# Fitting a nanobody to a helical patch from Pyrobaculum aerophilum

An arginine stands at the edge of a leucine-rich patch on our target, the family 453 protein of Pyrobaculum aerophilum. Its side chain offers a binder both a positive charge to pair with and a long stem to lean against. The binder here is a nanobody of 113 residues, and each trial makes one or two replacements in the running best.

Target sequence: MCLTSDSVLKFYEELDAPLKLLIHYRLKAKFGKSFQEIVSEDPHNVYKALSEALGVHNAELFLHMLYNWLIKKNCATELKYVEMFLGKNLAVGAS

Starting nanobody: EVQLVESGGGVVQPGGSLRLSCVASRIDLRLNIMAWYRQTPGNQRDWLATIDVDGNGYYADSVKGRFTVSRDNAKNTVYLQMNSLRPEDTALYYCRDLFEDYWGQGTLVTVSS

A model of the two together, with the target as the first chain:
Amino acid sequence: MCLTSDSVLKFYEELDAPLKLLIHYRLKAKFGKSFQEIVSEDPHNVYKALSEALGVHNAELFLHMLYNWLIKKNCATELKYVEMFLGKNLAVGAS
Amino acid sequence: EVQLVESGGGVVQPGGSLRLSCVASRIDLRLNIMAWYRQTPGNQRDWLATIDVDGNGYYADSVKGRFTVSRDNAKNTVYLQMNSLRPEDTALYYCRDLFEDYWGQGTLVTVSS
């Protein structure tokens, strides 16, 4: 299974340094946690955390960037599975 | 098509100031995280500053205290205020949308006596 916490962490580490540092500073400011800590504790919290730290628009872009990165790594997946893994639409789907 | 257009570059003496502008079309800068970079010939583009969705600025050590990033959402424009300019600030300056990876064409800043 190529959509895992480890692949999400690898994607994050491959981001351009300014983007990676911005995400780190914003998550530390909002939650006192690194991106790695949030993913390791529960990947289903990632979308909400990014939405609060960066705004919904940029959280959506993060999901699309991860999806495209997984496709380039020959991971057979769909955007909806990336969304579910990182916790987008979980509450909507449960409601 | 999304376009980012930088302007405001020019020739200035050491110690002088310039304000660069980056005007965006077909994207709404209120939602975007924007950054400034510069490039000298033969080198990679160096990150200088980022402005987040809340208007907070983040700076590389080389420009901290001298450069200020800001934006005017009504004009869909991001600015880089450059003060206390030095000859080593001579470069082509670019704005970039960090997440969407759009780049402008650049505006040239020359600092010389």

All structures and outcomes here are computed, and none is measured. Positions run sequentially along each chain, without any antibody numbering scheme.

The arginine is the target's R26, and in the starting model it forms salt bridges with the binder's D52 and D54. Beside it, the target's L19, L22, L54 and L61 make a greasy helical surface, bordered by its polar H57 and N58. The nanobody covers this site with all three CDR loops and the framework residue W47.

## CDR2 and the arginine

Trial 1 replaces the binder's T50 with glutamine (T50->Q), and the design is predicted to bind much less strongly. T50 rests against the target's L22, whereas the variant has no reliable docking position. Threonine is compact, so a plausible reading is that a longer polar side chain finds neither room nor a partner beside that leucine. The starting design remains the running best.

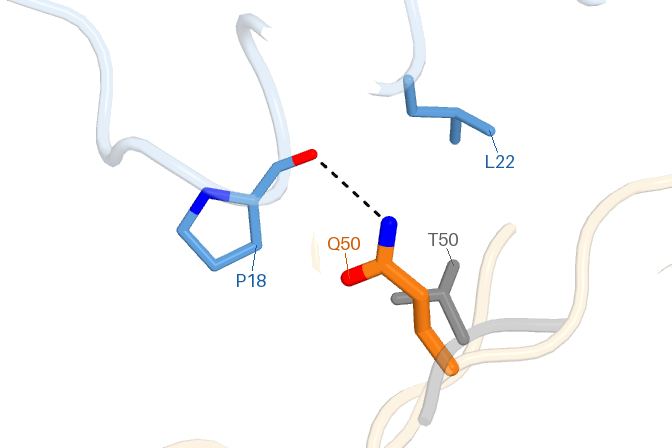
T50->Q beside the target's P18 and L22, with the old side chain in gray, the new one in orange and target residues in blue. Only one of the repeated predictions is pictured each time, with dashes for its possible hydrogen bonds; a bond that most other predictions lack is treated as absent in the text.

Trial 2 tests D52->E, and the computed verdict is strongly detrimental. The binder's D52 pairs with the target's R26, but with glutamate the model cannot settle on a complex. The charge is unchanged and the chain is just one carbon longer, which suggests that this salt bridge depends on exact reach. D52 stays.

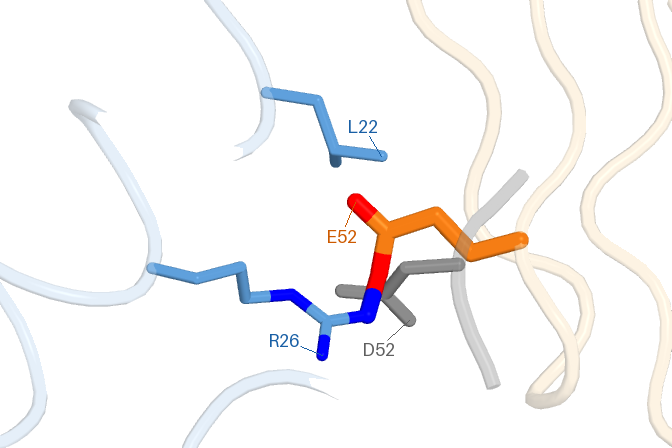
D52->E with the target's L22 and R26.

In trial 3, L31->T with D54->F is predicted to benefit binding relative to the running best. The binder's T31 does what its leucine did, touching the target's H57 and making a backbone hydrogen bond to its N58. At binder position 54, the salt bridge gives way to a ring lying against the target's R26, A53 and L54.

An aromatic ring suits both an arginine's stem and its nonpolar neighbors, and D52 is still there to answer the charge. That is an appealing explanation, although this trial cannot divide the credit between the replacements. Both are carried forward.

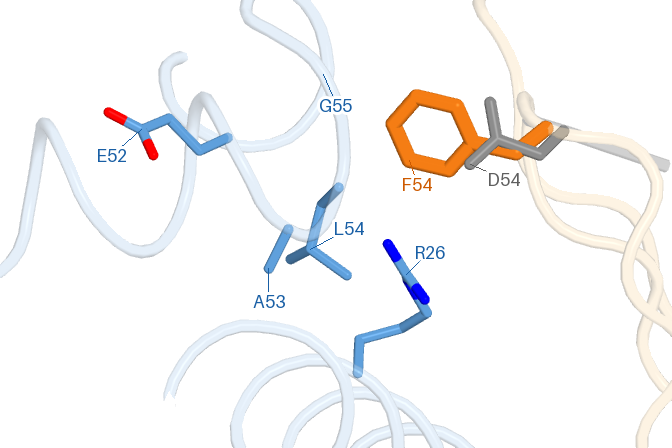
D54->F among the target's R26, A53 and L54.

## Around the leucine patch

In trial 4, a first look at I33->N predicts serious harm to binding. The binder's I33, in CDR1, lies against the target's L22, L54 and N58. Asparagine keeps the L22 contact and hydrogen bonds to N58, but it loses L54, and the binder's L98 also comes away from the target's P18 and L19. A new hydrogen bond seems poor compensation for nonpolar packing here, so isoleucine stays.

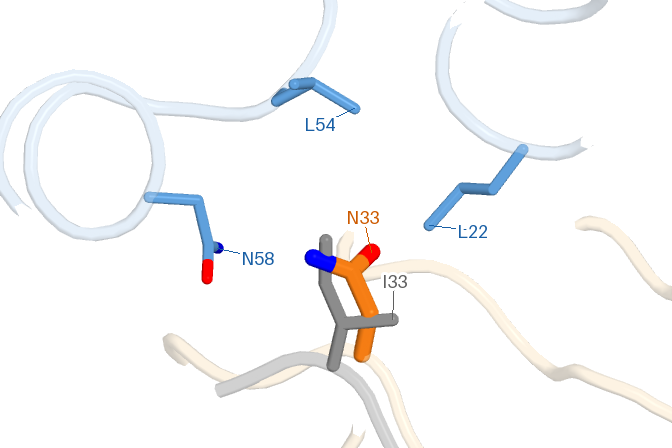
I33->N facing the target's L22, L54 and N58.

Trial 5 combines T50->R and F54->W, and binding is expected to be far poorer. The binder's T50 had met the target's L22, and its F54 the target's R26 and A53 region; the variant yields no trustworthy arrangement. Arginine may crowd position 50, as glutamine appears to do, so this says little about tryptophan alone. Neither is kept.

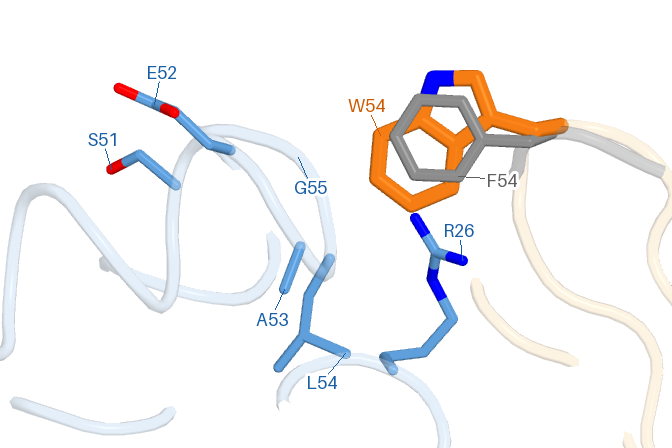
F54->W near the target's R26, A53 and L54, with the variant laid onto the earlier design's pose.

For trial 6, modeling suggests that D52->N with F99->Y greatly loosens binding. In the running best, the binder's D52 pairs with the target's R26, while F99 in CDR3 sits among the target's L19, L54, N58 and L61. The variant docks differently, with N52 grazing the target's M1 and Y99 lying on its M84.

One replacement removes a charge from a salt bridge, and the other brings a hydroxyl into largely greasy surroundings. Either could unsettle the original fit, and both are discarded.

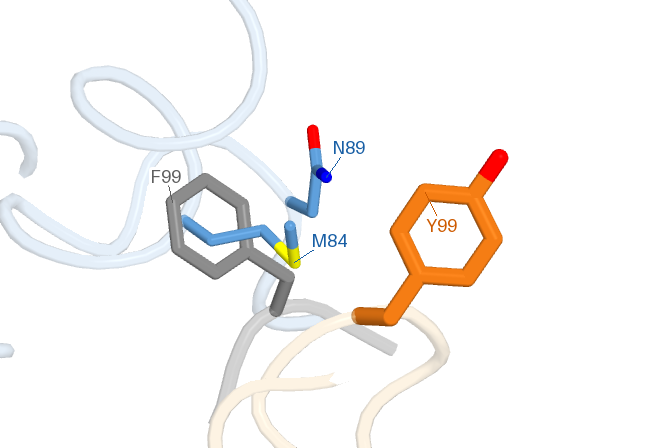
F99->Y near the target's M84 and N89, with the old binder laid onto the new pose.

With F54->S in trial 7, the nanobody is predicted to hold the target much more weakly. Serine only brushes the target's R26, where phenylalanine covered it along with the target's A53 and L54. Because this replacement comes alone, it is good evidence that the ring contributes, probably by covering surface that serine cannot reach. The binder keeps F54.

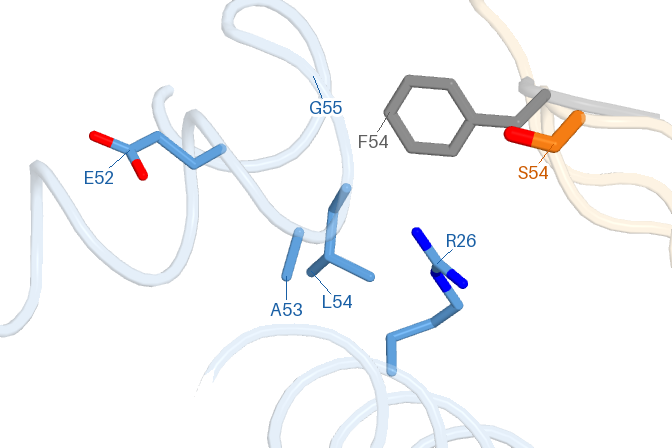
F54->S beside the target's R26, A53 and L54.

## The flanks of CDR2 and CDR3

Trial 8 makes N56->R and Y58->Q, a pair computed to be highly detrimental. The binder's N56 only skims the target's R26, while its Y58 lies across the target's L22 and Y25. No dependable complex emerges for the variant. Placing one arginine near another could cause repulsion, and glutamine gives up a broad aromatic face, but the two effects cannot be separated. The running best is unchanged.

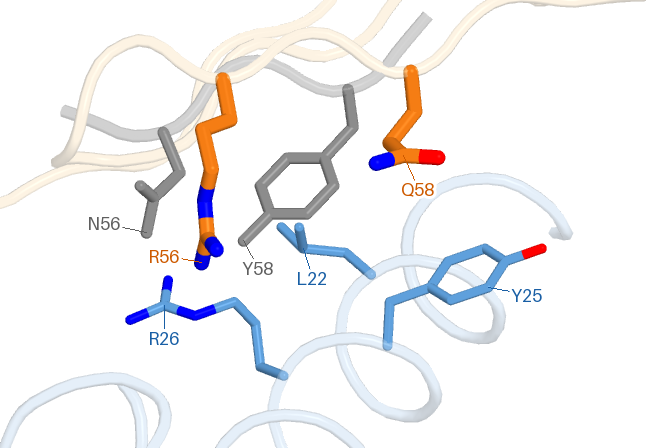
N56->R and Y58->Q with the target's L22, Y25 and R26.

Trial 9 pairs Y58->K with L98->I, which is expected to be much worse for binding than the running best. Again the model cannot place the nanobody with confidence. Lysine removes the ring that meets the target's L22 and Y25. Isoleucine branches closer to the backbone than the binder's L98, and might fit less well against the target's P18 and L19, though it is not tested alone. Neither is adopted.

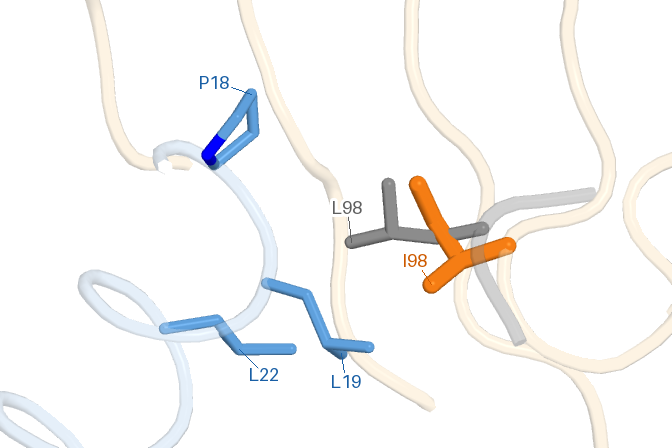
L98->I near the target's P18, L19 and L22, with the variant laid onto the earlier design's pose.

In trial 10, T31->S with E100->R looks roughly neutral for predicted binding. The binder's S31 retains the contact with the target's H57 and the hydrogen bond to its N58, which uses the binder's backbone and so needs no particular side chain. R100 leans on the target's L61 just as glutamate did, and the binder's F99 additionally reaches the target's F62.

Unless the replacements offset each other, both positions seem tolerant, even of a charge reversal at 100. The running best keeps T31 and E100.

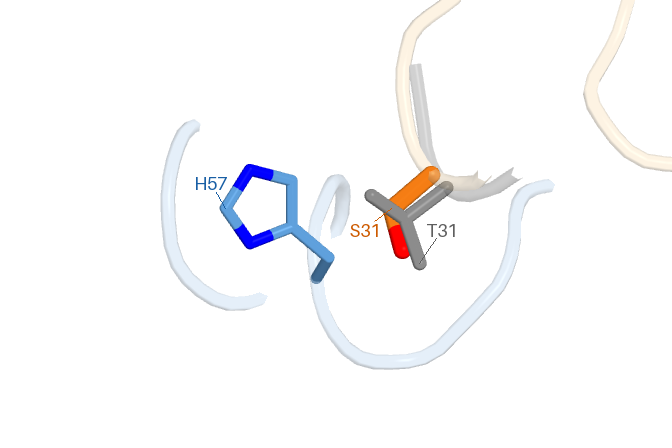
T31->S next to the target's H57.

## The CDR1 and CDR2 loops

Trial 11 makes V53->I, and binding is expected to improve. In the running best, the binder's valine makes only glancing contact with the target's L54, G55 and N58. Isoleucine sits properly against that leucine. It keeps valine's branched shape and adds a carbon, apparently enough to close a small gap. This design becomes the running best.

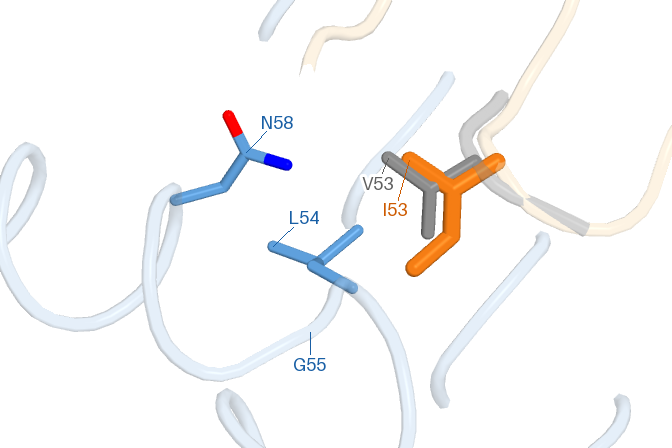
V53->I beside the target's L54, G55 and N58.

In trial 12, the modeled complex suggests that L29->I leaves binding essentially unchanged. Neither side chain at this CDR1 position keeps in touch with the target, so rearranging its branch has little to act on. The binder retains L29.

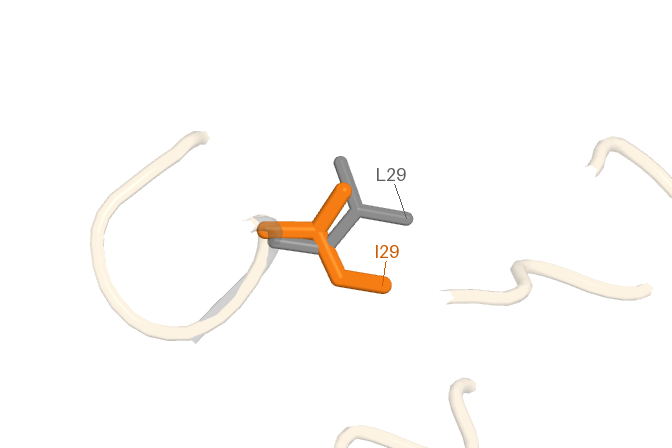
L29->I, with no target residue close enough to be drawn.

Trial 13 introduces Y58->N, and the design is predicted to bind far less strongly. The binder's new asparagine still meets the target's Y25 but no longer its L22. Elsewhere, the binder's F54 loses the target's A53, while F99 picks up the target's F62 and M65, evidently without making up the difference.

This trial isolates the loss of the tyrosine. Along with the glutamine and lysine variants, it suggests that a broad ring is needed to span the target's L22 and Y25. Tyrosine stays.

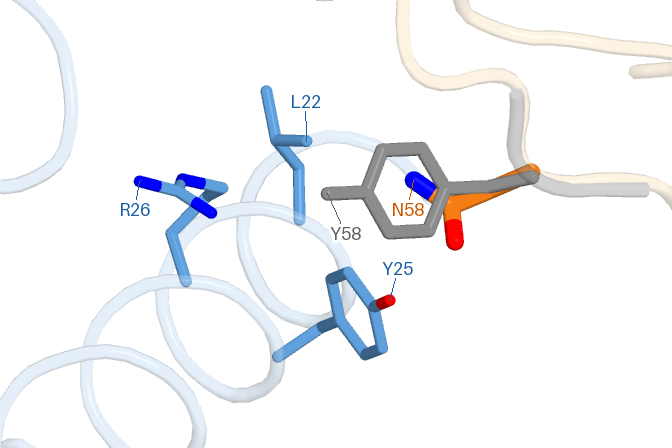
Y58->N with the target's L22, Y25 and R26.

Trial 14 tests D28->T, and the computed effect is inconsequential. This CDR1 position has no lasting contact with the target as either aspartate or threonine, which probably explains why removing the charge matters so little. The replacement is not taken up.

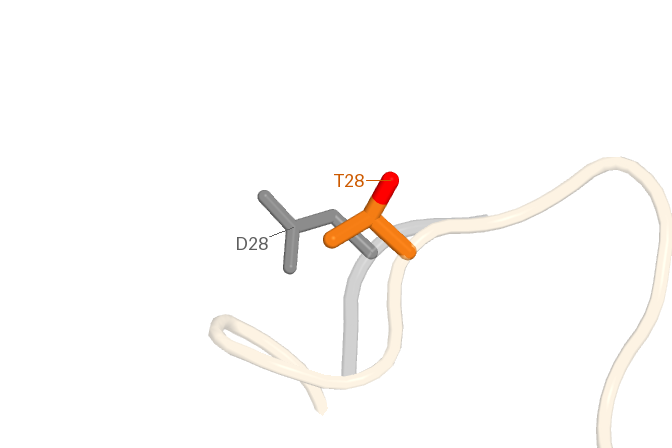
D28->T, with no target residue near enough to be drawn.

## Where CDR1 and CDR3 meet the target

In trial 15, I33->L with E100->W is predicted to be detrimental relative to the running best. The binder's L33 keeps the target's L22 and N58 but misses its L54. The binder's E100, which in the running best hydrogen bonds to the target's H57 and rests on its L61, becomes a tryptophan that hardly reaches L61.

CDR3 contacts shift too: L98 gains the target's L22, and F99 trades the target's L54 for F62 and M65. Poorer coverage of that leucine may be the cost, or the lost hydrogen bond may be. Both replacements are dropped.

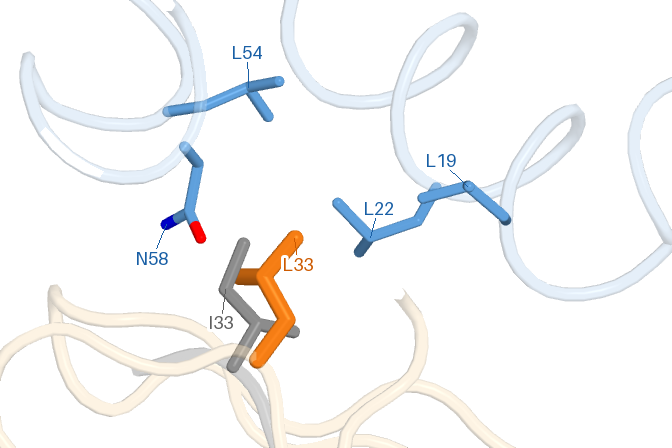
I33->L among the target's L19, L22, L54 and N58.

In trial 16, F99->Q appears to hurt predicted binding severely. The binder's F99 nestles among the target's L19, I23, L54, N58 and L61, and with glutamine no convincing complex forms. This mostly nonpolar pocket seems to call for a hydrophobic ring, a reading that also fits the earlier variant carrying the more polar tyrosine. F99 is retained.

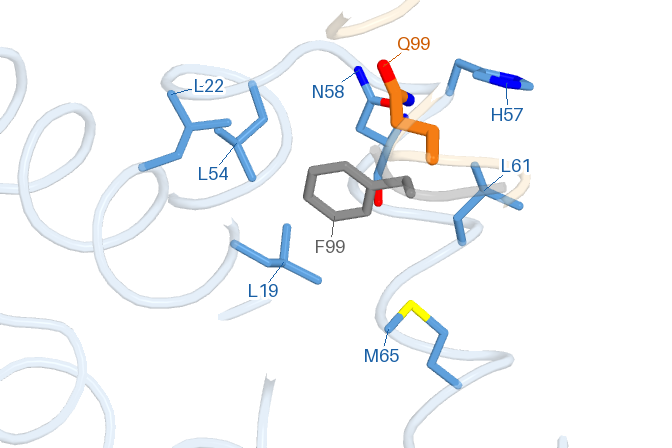
F99->Q near the target's L19, L54, N58 and L61, with the variant laid onto the earlier design's pose.

Trial 17 combines D28->T and N32->H, and binding is expected to be better. The binder's T28 still makes no steady contact. Its N32 only grazed the target's H57 and N58, whereas H32 settles against H57, plausibly because a flat ring offers more surface to another histidine. Since D28->T alone was neutral in the same background, the gain most likely comes from H32. Both are carried forward.

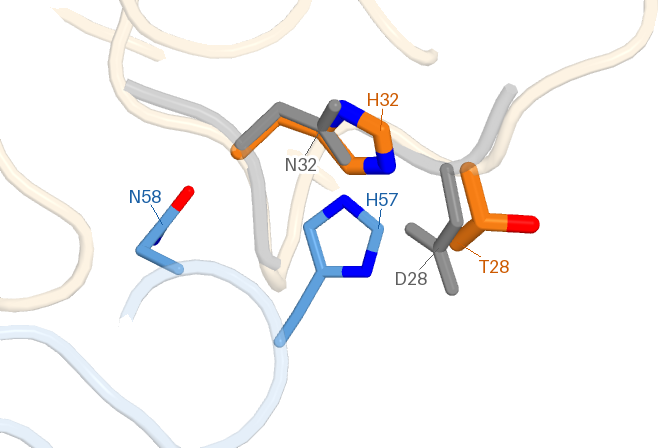
N32->H and D28->T, with the target's H57 and N58.

For trial 18, modeling suggests that I33->T with F54->G loosens binding considerably. Like asparagine before it, the binder's T33 touches the target's L22 and hydrogen bonds to its N58, but loses its L54. Glycine has no side chain to replace the ring on the target's R26 and A53.

The binder also loses T31's backbone hydrogen bond to the target's N58 and F99's contact with the target's I23. Earlier single replacements make both positions suspects, and neither change is kept.

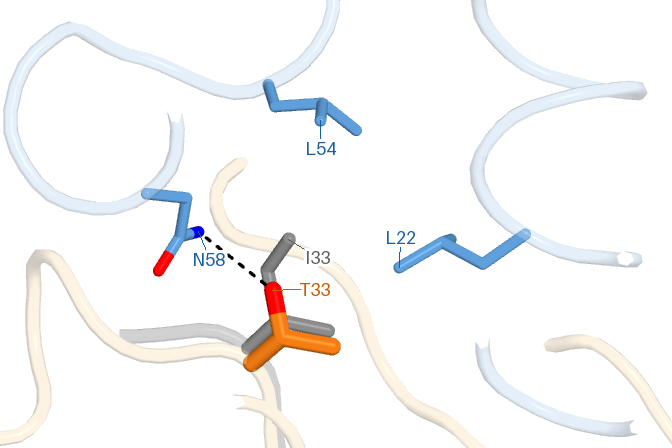
I33->T facing the target's L22, L54 and N58.

## What this target wants

The best design overall comes from trial 17 and carries D28->T, L31->T, N32->H, V53->I and D54->F. It is predicted to bind far better than the start, with a confidently modeled interface.

Final nanobody: EVQLVESGGGVVQPGGSLRLSCVASRITLRTHIMAWYRQTPGNQRDWLATIDIFGNGYYADSVKGRFTVSRDNAKNTVYLQMNSLRPEDTALYYCRDLFEDYWGQGTLVTVSS

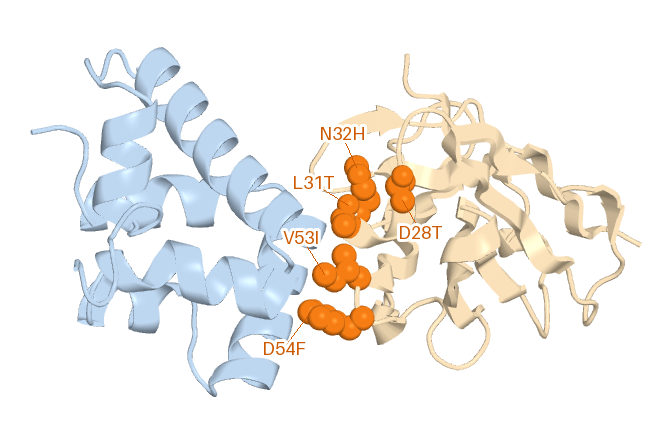
The whole final complex, with the target in pale blue, the binder in pale orange and the side chains that differ from the start as orange spheres.

The predictions favor close nonpolar cover over the target's leucines. On the binder, that means F99 in the pocket between the target's L19 and L61, I33 spanning the target's L22 and L54, and I53 against that same L54. A compact T50 and an aromatic Y58 suit the target's L22, with the tyrosine also reaching its Y25.

At the target's R26, they favor a short acid at binder position 52 and a phenylalanine at 54. At the target's H57, they favor a histidine at binder position 32. The binder's W47 and L98 on the target's P18, and its R96 salt bridge to the target's D16, complete the modeled interface, though none is tested alone.

Binder positions 28 and 29 look forgiving, as do 31 and perhaps 100. The changes to avoid, by these predictions, are long side chains at 50, a longer acid at 52, small residues at 54, loss of the ring at 58, and polar replacements at 33 or 99, even when they bring a new hydrogen bond.